# Substitutions in a nanobody against a Corynebacterium transposase-family protein

The target is a DDE-type integrase/transposase/recombinase from Corynebacterium, possibly a single domain of it.

Target sequence: MPTTHLCGDITYLRTGQGWMYLATVIDLTTRMIVGWQISERMTTNLVEDALVMAHKAGYVAGNAIVHTDRGSQYTSKQFAAATCRMDVRLSLRSH

Starting nanobody (VHH, numbered sequentially), the initial reference: QVQLQESGGGLVQAGGSLRLSCAVSGSTFNILLMGWYRQAPGKQREFVASILYFGSTNYRDSVKGRFTISRDNAKNTVYLQMNSLKPEDTAVYYCNASQIGLLGSDPLNQYWGQGTQVTVSS

Predicted structure:
């Protein structure tokens, strides 16, 4: 069943001398990860791909809200356009 | 604590196949994210493939279609099936287990295996 409330987040994973970045999209009702992507680069594509996975899999209801922090990936014009295409409203945390 | 033991590495001709195994012990096999990484001499460790507890996967673009990650929760084991191997796949392959928080950004714990050597000859 699709959800109306999600949370997007980025986790940093150490790989010895370097980092990987894990973007997750979590269904706040079930607390399950419904979309995710991992990359060596922390880009807008990383967070967009995680949300697209959840949307393509049918987890995202129309007019759903995705809660995120104010990281540059989530505030970009690219991400805003993607949420618009998916009929998703972006809710950025204060501070 | 969680311990990881890789096996299945070796020498193989280009175009050949290997199957890597990663046995997980010491704690419950409830870690949300398992993965394979590789490191060639003089290079940084790089992501290869990862799998969530529920079976969803992601791959490095250069291995998509050739490598398959899977997990058997009953045996506490993660596999990497490597087909159509190329000399550039030569590396030490490491298994990783990550206990990630569902509503937090910080990982709880990460664990690494000792690595298994894969050598692909032309």
């Amino acid at each position: 069943m699709p959800t109306t409330h999600l949370c997007g987040d980025i986790t940093y994973l150490r790989t010895g001398q370097g980092w990987m970045y894990l973007a997750t999209v979590i269904d706040l009702t079930t607390r399950m990860i419904v979309g995710w992507q991992i990359s060596e680069r922390m880009t807008t594509n990383l967070v967009e791909d995680a949300l697209v996975m959840a949307h393509k899999a049918g987890y995202v209801a129309g007019n759903a809200i995705v809660h995120t922090d104010r990281g540059s990936q989530y505030t970009s014009k690219q991400f805003a356009a993607a949420t618009c295409r998916m009929d998703v409203r972006l809710s950025l945390r204060s501070h | 604590q969680v311990q990881l033991q890789e096996s299945g590495g070796g020498l193989v001709q280009a175009g050949g196949s290997l199957r890597l195994s990663c046995a997980v012990s010491g704690s419950t096999f409830n870690i949300l994210l398992m993965g394979w990484y590789r490191q060639a001499p003089g290079k940084q460790r790089e992501f290869v493939a990862s799998i969530l507890y529920f079976g969803s996967t992601n791959y490095r673009d250069s291995v998509k279609g050739r490598f398959t990650i899977s997990r058997d929760n009953a045996k506490n084991t993660v596999y990497l099936q490597m087909n159509s191997l190329k000399p550039e796949d030569t590396a030490v392959y490491y298994c990783n287990a990550s206990q990630i928080g569902l509503l937090g950004s910080d990982p709880l714990n990460q664990y690494w295996g000792q690595g298994t050597q894969v050598t692909v000859s032309s």

All structures and binding effects described here come from computer predictions, not from measurements.

1. The first mutant changes nanobody Leu33 to Phe in CDR1, and Asp106 to His and Gln110 to Trp in CDR3. Leu33 lies against target Leu22 and Trp36, Asp106 grazes target Thr11, and Gln110 rests on target Leu13 while hydrogen-bonding to the backbone of Arg14. Computed binding goes down sharply. No reliable complex emerges; crowding by the rings or loss of the hydrogen bond could be responsible.

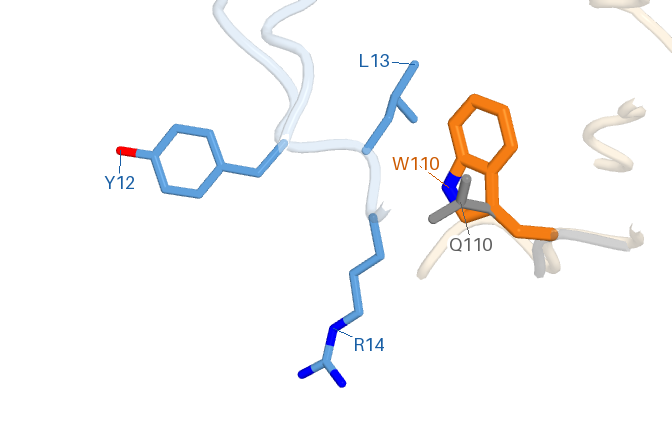
Gln110 to Trp, overlaid on the reference pose near target Tyr12, Leu13 and Arg14, with the old side chain gray, the new one orange and target residues blue. In every panel, a dashed line is a polar contact in that particular model; the text goes by what most predictions agree on, which may be fewer bonds.

2. In CDR2, the substitutions are Ile51 to Ala, Leu52 to Phe and Ser56 to Leu. Target Trp36 has slight contact with Ile51 and a hydrogen bond with Ser56, while Leu52 meets both it and target Ile33. The combination is expected to hurt badly. Its placement is uncertain, perhaps because bulkier side chains disturb the fit around the tryptophan.

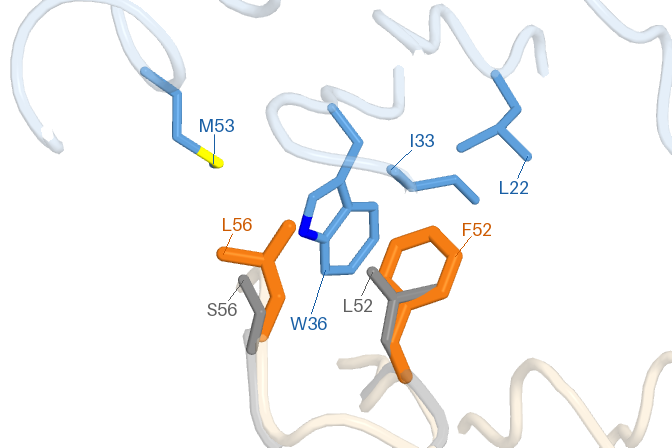
Ser56 to Leu and Leu52 to Phe, overlaid on the reference pose beside target Leu22, Ile33, Trp36 and Met53.

3. Ser56 to Ala alone removes the hydroxyl from a residue that touches and hydrogen-bonds to target Trp36. Computed binding goes far down, and the nanobody finds no dependable position. Since alanine adds no bulk, the missing hydroxyl is the likely cause.

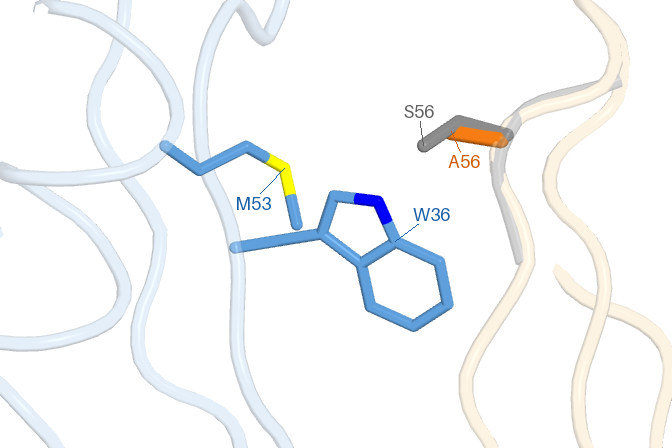
Ser56 to Ala, overlaid on the reference pose with target Trp36 and Met53.

4. Leu103 to Ile alters a CDR3 residue that leans on target Arg31. This is expected to hurt greatly, and the pose becomes unreliable. The two side chains are isomers, so shape probably matters: isoleucine branches nearer the backbone and may not suit the loop or the surface beneath it.

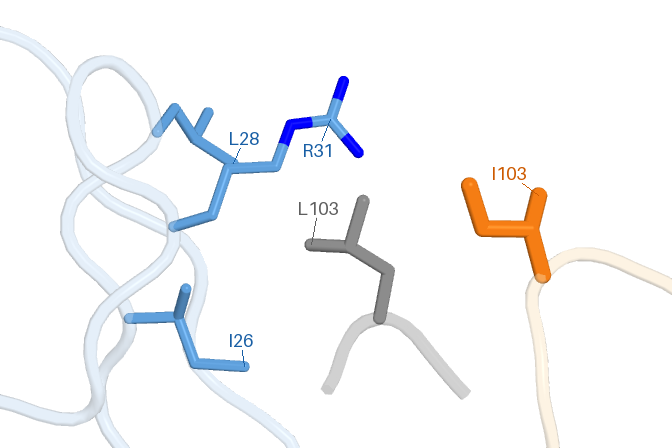
Leu103 to Ile, overlaid on the reference pose near target Ile26, Leu28 and Arg31.

5. This mutant combines Ser56 to Val, Asn58 to Asp and Ser105 to Glu. Ser56 and Asn58 both lie against target Trp36 and hydrogen-bond to it, Asn58 through the target's backbone; Ser105 skims target Asp9 through Tyr12. Computed binding goes down steeply, with no trustworthy pose. Losing the Ser56 hydroxyl may be enough, though Glu105 could also repel target Asp9.

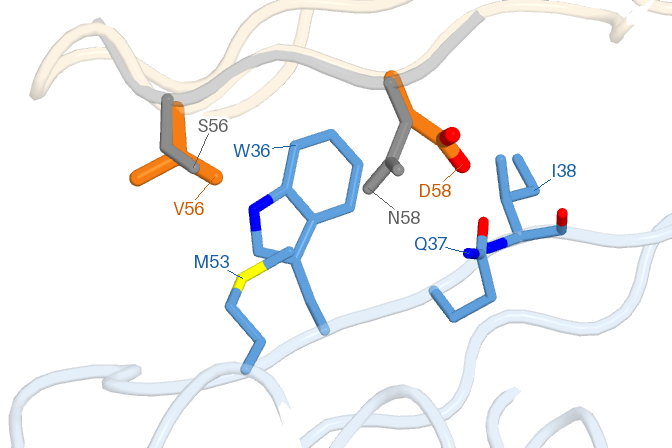
Asn58 to Asp and Ser56 to Val, overlaid on the reference pose by target Trp36, Gln37, Ile38 and Met53.

6. Leu52 to Asn puts an amide where leucine contacts target Ile33 and Trp36. The substitution is expected to hurt severely. The complex is poorly defined, plausibly because a polar group is a weak partner for these hydrophobic side chains.

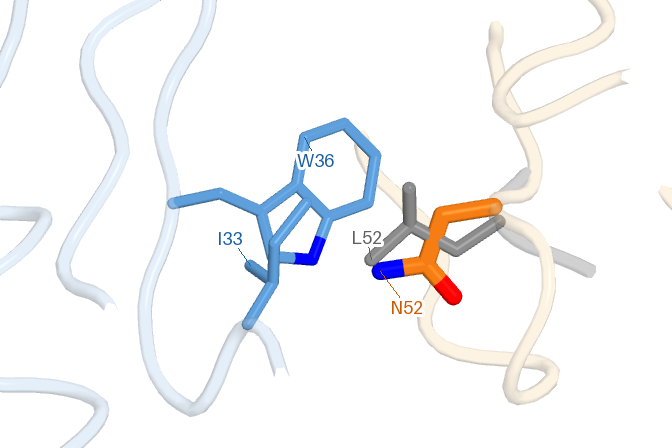
Leu52 to Asn, overlaid on the reference pose next to target Ile33 and Trp36.

7. Leu52 to Gly and Ser56 to Gly remove side chains facing target Trp36, and Pro107 to Thr replaces a CDR3 ring resting on target Thr11. Computed binding goes down a long way. No clear arrangement is predicted. Lost contact surface and looser loops are both reasonable explanations.

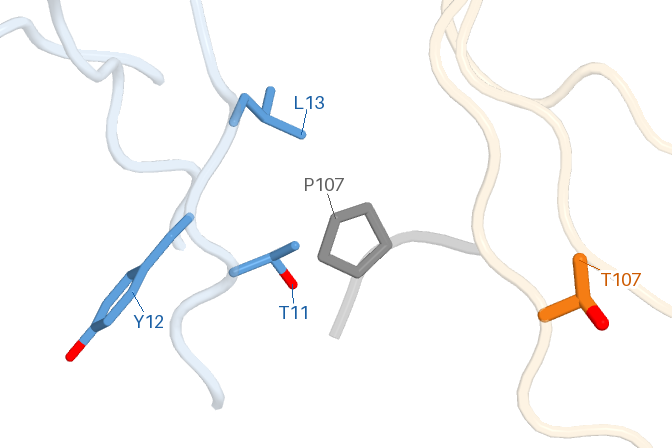
Pro107 to Thr, overlaid on the reference pose near target Thr11, Tyr12 and Leu13.

8. Ser50 to Arg, Ile51 to Leu and Ser56 to Arg all fall in CDR2, where both serines contact target Trp36 and Ile51 only brushes it. Together they are expected to hurt heavily, and the pose is unresolved. Long, charged side chains may be hard to fit here, and the Ser56 hydroxyl is again absent.

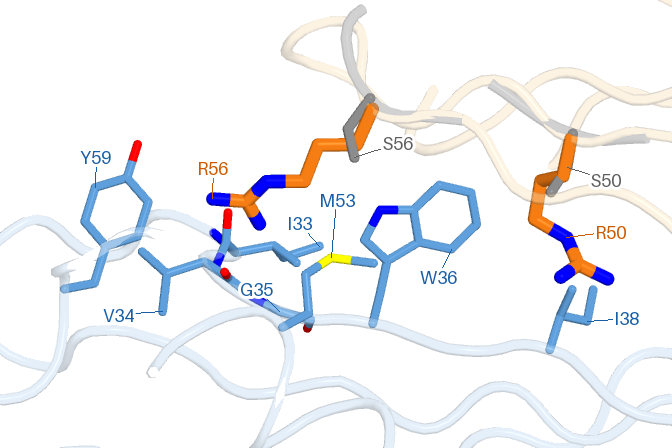
Ser50 to Arg and Ser56 to Arg, overlaid on the reference pose around target Ile33, Trp36, Ile38 and Met53.

9. The substitutions are Ser50 to Leu, Leu52 to Arg and Thr57 to His. Ser50 and Leu52 sit against target Trp36, Leu52 also reaches target Ile33, and Thr57 is at the edge of the contact. Computed binding goes down, clearly but less drastically than in earlier mutants. The pose is again doubtful. Arg52 may bring a charge onto a hydrophobic patch, but its effect is not isolated.

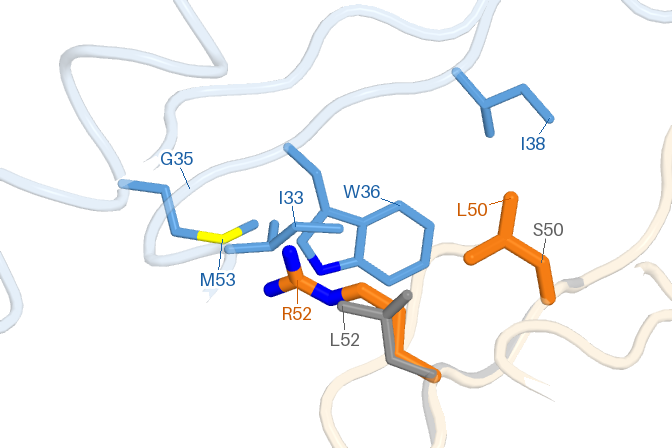
Leu52 to Arg and Ser50 to Leu, overlaid on the reference pose beside target Ile33, Trp36 and Ile38.

10. Leu33 to Lys replaces the CDR1 residue that meets target Leu22 and Trp36. A large drop in computed binding follows, with no settled complex. Burying a charged amine among these nonpolar groups is probably costly.

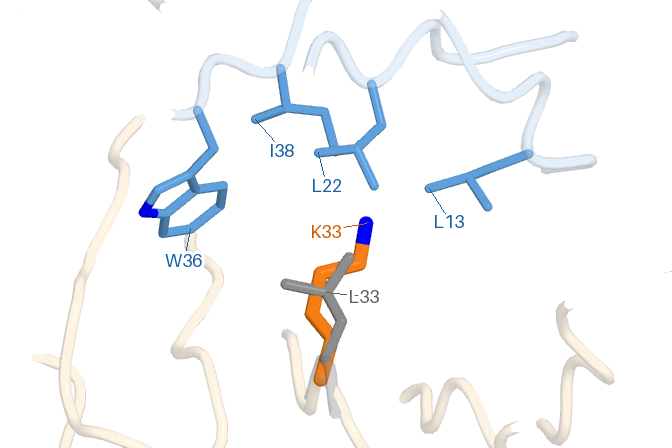
Leu33 to Lys, overlaid on the reference pose among target Leu13, Leu22, Trp36 and Ile38.

11. Ile51 to Gln and Asn58 to Thr accompany Gly104 to Tyr. Ile51 grazes target Trp36, Asn58 touches it and bonds to its backbone, and Gly104 passes close to target Asp9 and Thr11. The mutant is expected to hurt markedly. Its placement is unreliable; threonine may be too short, or tyrosine may distort CDR3.

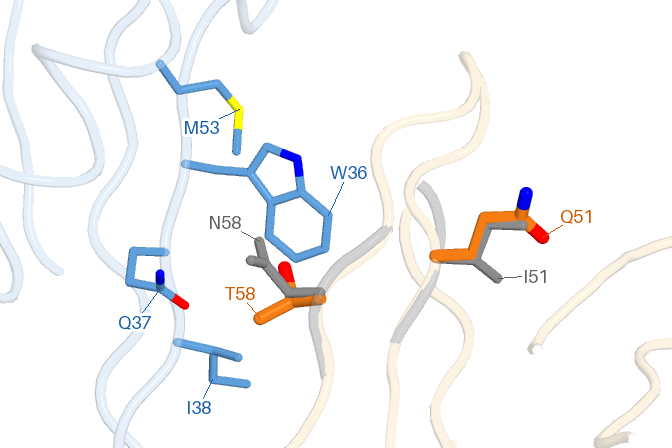
Asn58 to Thr and Ile51 to Gln, overlaid on the reference pose near target Trp36, Gln37, Ile38 and Met53.

12. Ser50 to Arg now appears by itself, replacing a small neighbor of target Trp36. Computed binding is essentially unchanged, and the reference stays. The nanobody adopts a different pose, in which Arg50 contacts target Gln17 and Met20 and forms a salt bridge with Glu40. Arginine seems to find new partners rather than fit the original site.

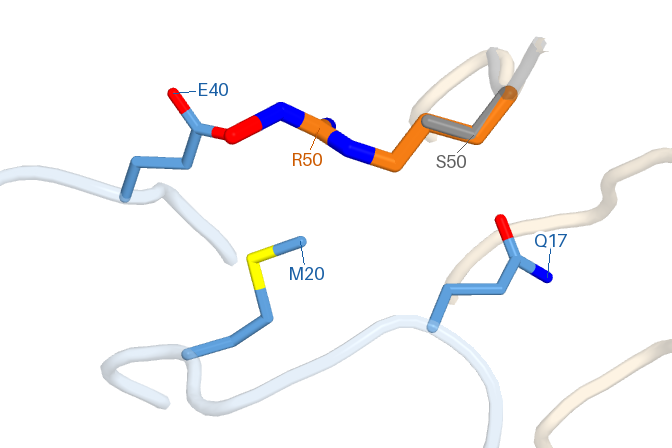
Ser50 to Arg, with the earlier nanobody overlaid on the new pose by target Gln17, Met20 and Glu40.

13. CDR3 receives Leu103 to Met, Ser105 to Lys and Gln110 to Phe. Leu103 contacts target Arg31, Ser105 lightly meets target Asp9 through Tyr12, and Gln110 touches target Leu13 and bonds to the Arg14 backbone. Computed binding goes down sharply, leaving no credible pose. Phenylalanine cannot make the amide's hydrogen bond, although the other substitutions may contribute.

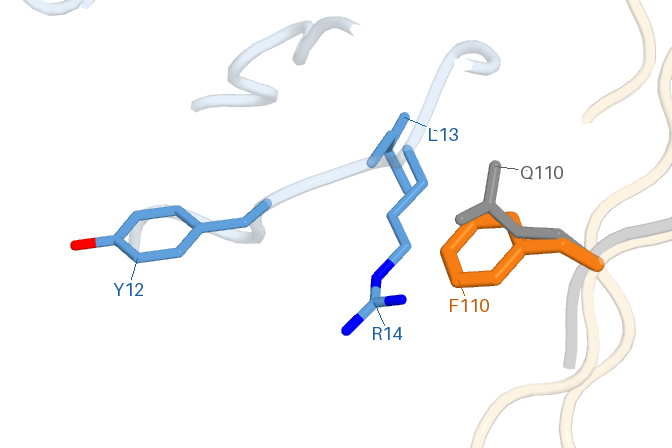
Gln110 to Phe, overlaid on the reference pose with target Tyr12, Leu13 and Arg14.

14. Asn58 to Asp returns with Leu102 to Gln and Gly104 to Ile. Asn58 bonds to the backbone of target Trp36; Leu102 brushes target Ile26, Arg31 and Ile33, and Gly104 target Asp9 and Thr11. This set is expected to hurt greatly, and its position is indeterminate. Added polarity near hydrophobic residues, or a stiffer CDR3, might explain it.

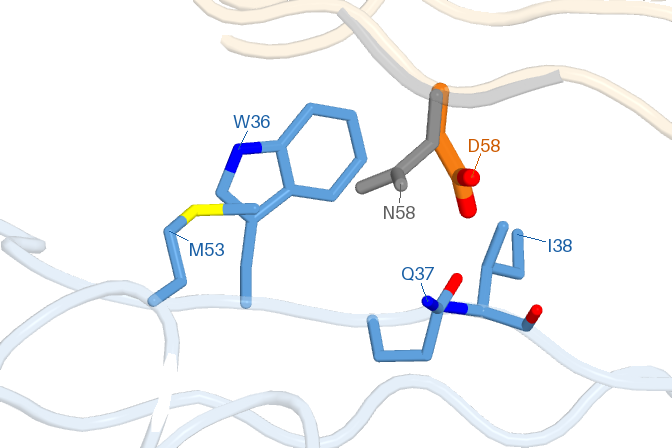
Asn58 to Asp, overlaid on the reference pose beside target Trp36, Gln37, Ile38 and Met53.

15. Asn58 to Ser shortens a side chain that lies along target Trp36 and hydrogen-bonds to its backbone. Down goes computed binding, by a wide margin. No dependable complex forms, suggesting that serine lacks the reach to replace asparagine's contacts.

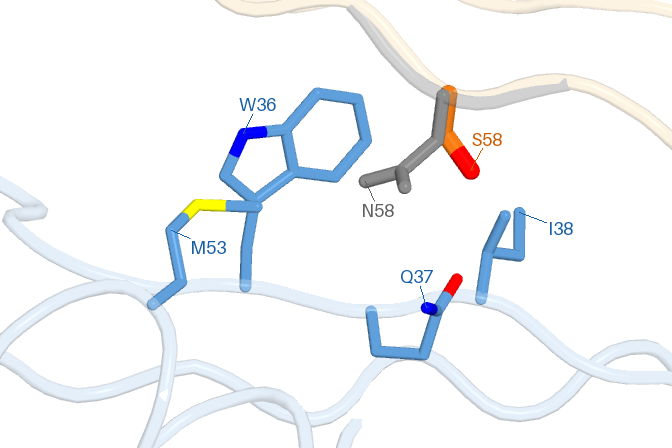
Asn58 to Ser, overlaid on the reference pose near target Trp36, Gln37, Ile38 and Met53.

16. Ser50 to Ala removes the hydroxyl from another residue against target Trp36. The substitution is expected to help, and this mutant becomes the reference. Ala50 keeps the tryptophan contact, while nanobody Asn58 gains target Gln37 and Leu103 gains target Cys7. Unlike Ser56, Ser50 made no hydrogen bond to the target, so a small nonpolar group probably suits its place better.

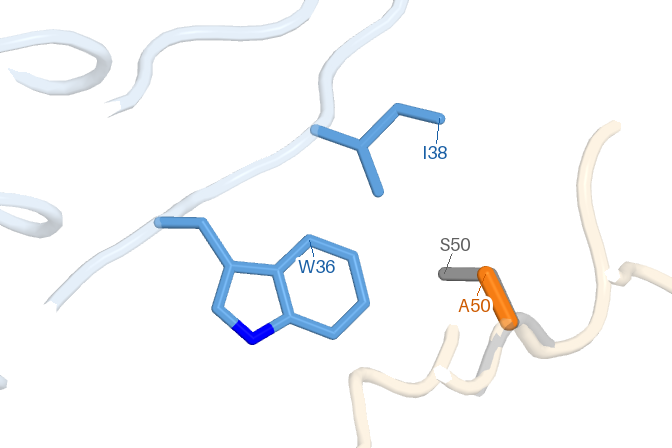
Ser50 to Ala, shown with target Trp36 and Ile38.

17. On the Ala50 reference, the substitutions are Thr57 to Ser, Asn58 to Met and Leu108 to Pro. Thr57 grazes target Trp36, Asn58 contacts target Trp36 and Gln37 and bonds to the former's backbone, and Leu108 has no steady partner. Computed binding goes up, and all three are retained. Ser57 remains peripheral, Met58 gives up the hydrogen bond but spans target Trp36 and Ile38, and Pro108 settles against target Thr11 and Leu13. Nanobody Leu103 trades target Cys7 for Arg31, and Leu33 loses target Leu22. The added nonpolar contact may outweigh these losses, and proline may steady CDR3, but no single substitution can be credited.

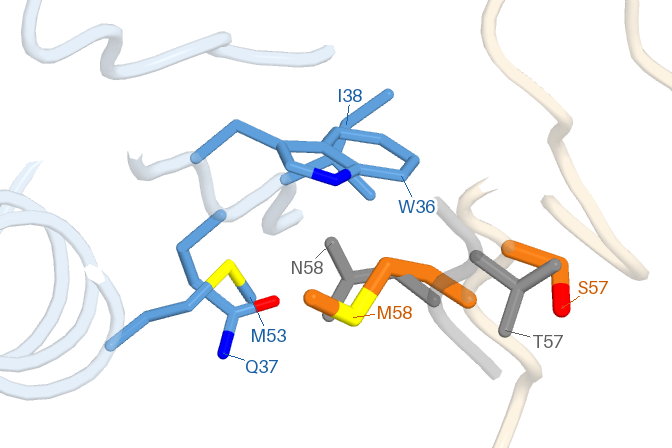
Asn58 to Met and Thr57 to Ser, shown with target Trp36, Gln37, Ile38 and Met53.

The best design is mutant 17, carrying Ala50, Ser57, Met58 and Pro108. Its computed binding is far above that of the start, although its predicted interface is only moderately certain.

Final sequence: QVQLQESGGGLVQAGGSLRLSCAVSGSTFNILLMGWYRQAPGKQREFVAAILYFGSSMYRDSVKGRFTISRDNAKNTVYLQMNSLKPEDTAVYYCNASQIGLLGSDPPNQYWGQGTQVTVSS

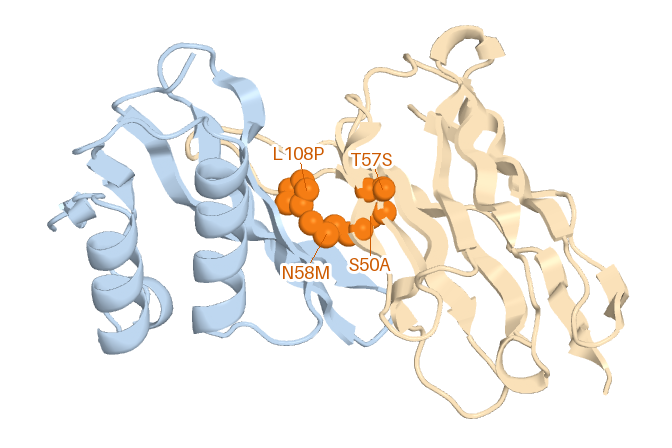
The final complex, with the target pale blue, the nanobody pale orange and the side chains that differ from the start as orange spheres.

The predictions favor a close, largely nonpolar fit around target Trp36. On the nanobody this means leucines at 33 and 52, a small nonpolar residue at 50, and serine at 56 for its hydrogen bond. Position 58 appears to need reach: asparagine serves, and methionine, seen only alongside other substitutions, extends to target Ile38 without the backbone bond.

In CDR3, the favored design places Ile100 against target Thr11 and Leu22, Leu102 and Leu103 over the patch around target Ile26, Pro108 against target Thr11 and Leu13, and the Gln110 amide at the backbone of target Arg14. The framework also contributes, though it was never varied: Tyr37 and Trp112 meet target Thr15, Phe47 meets target Met20 and Ile38, and Arg60 pairs with target Glu40.

Single substitutions argue against a charge at nanobody position 33, a polar group at 52, loss of the hydroxyl at 56, a shorter side chain at 58 and isoleucine at 103. Aromatic replacements at 110 and bulk at 104 are also disfavored by the predictions, on the weaker evidence of combined mutants.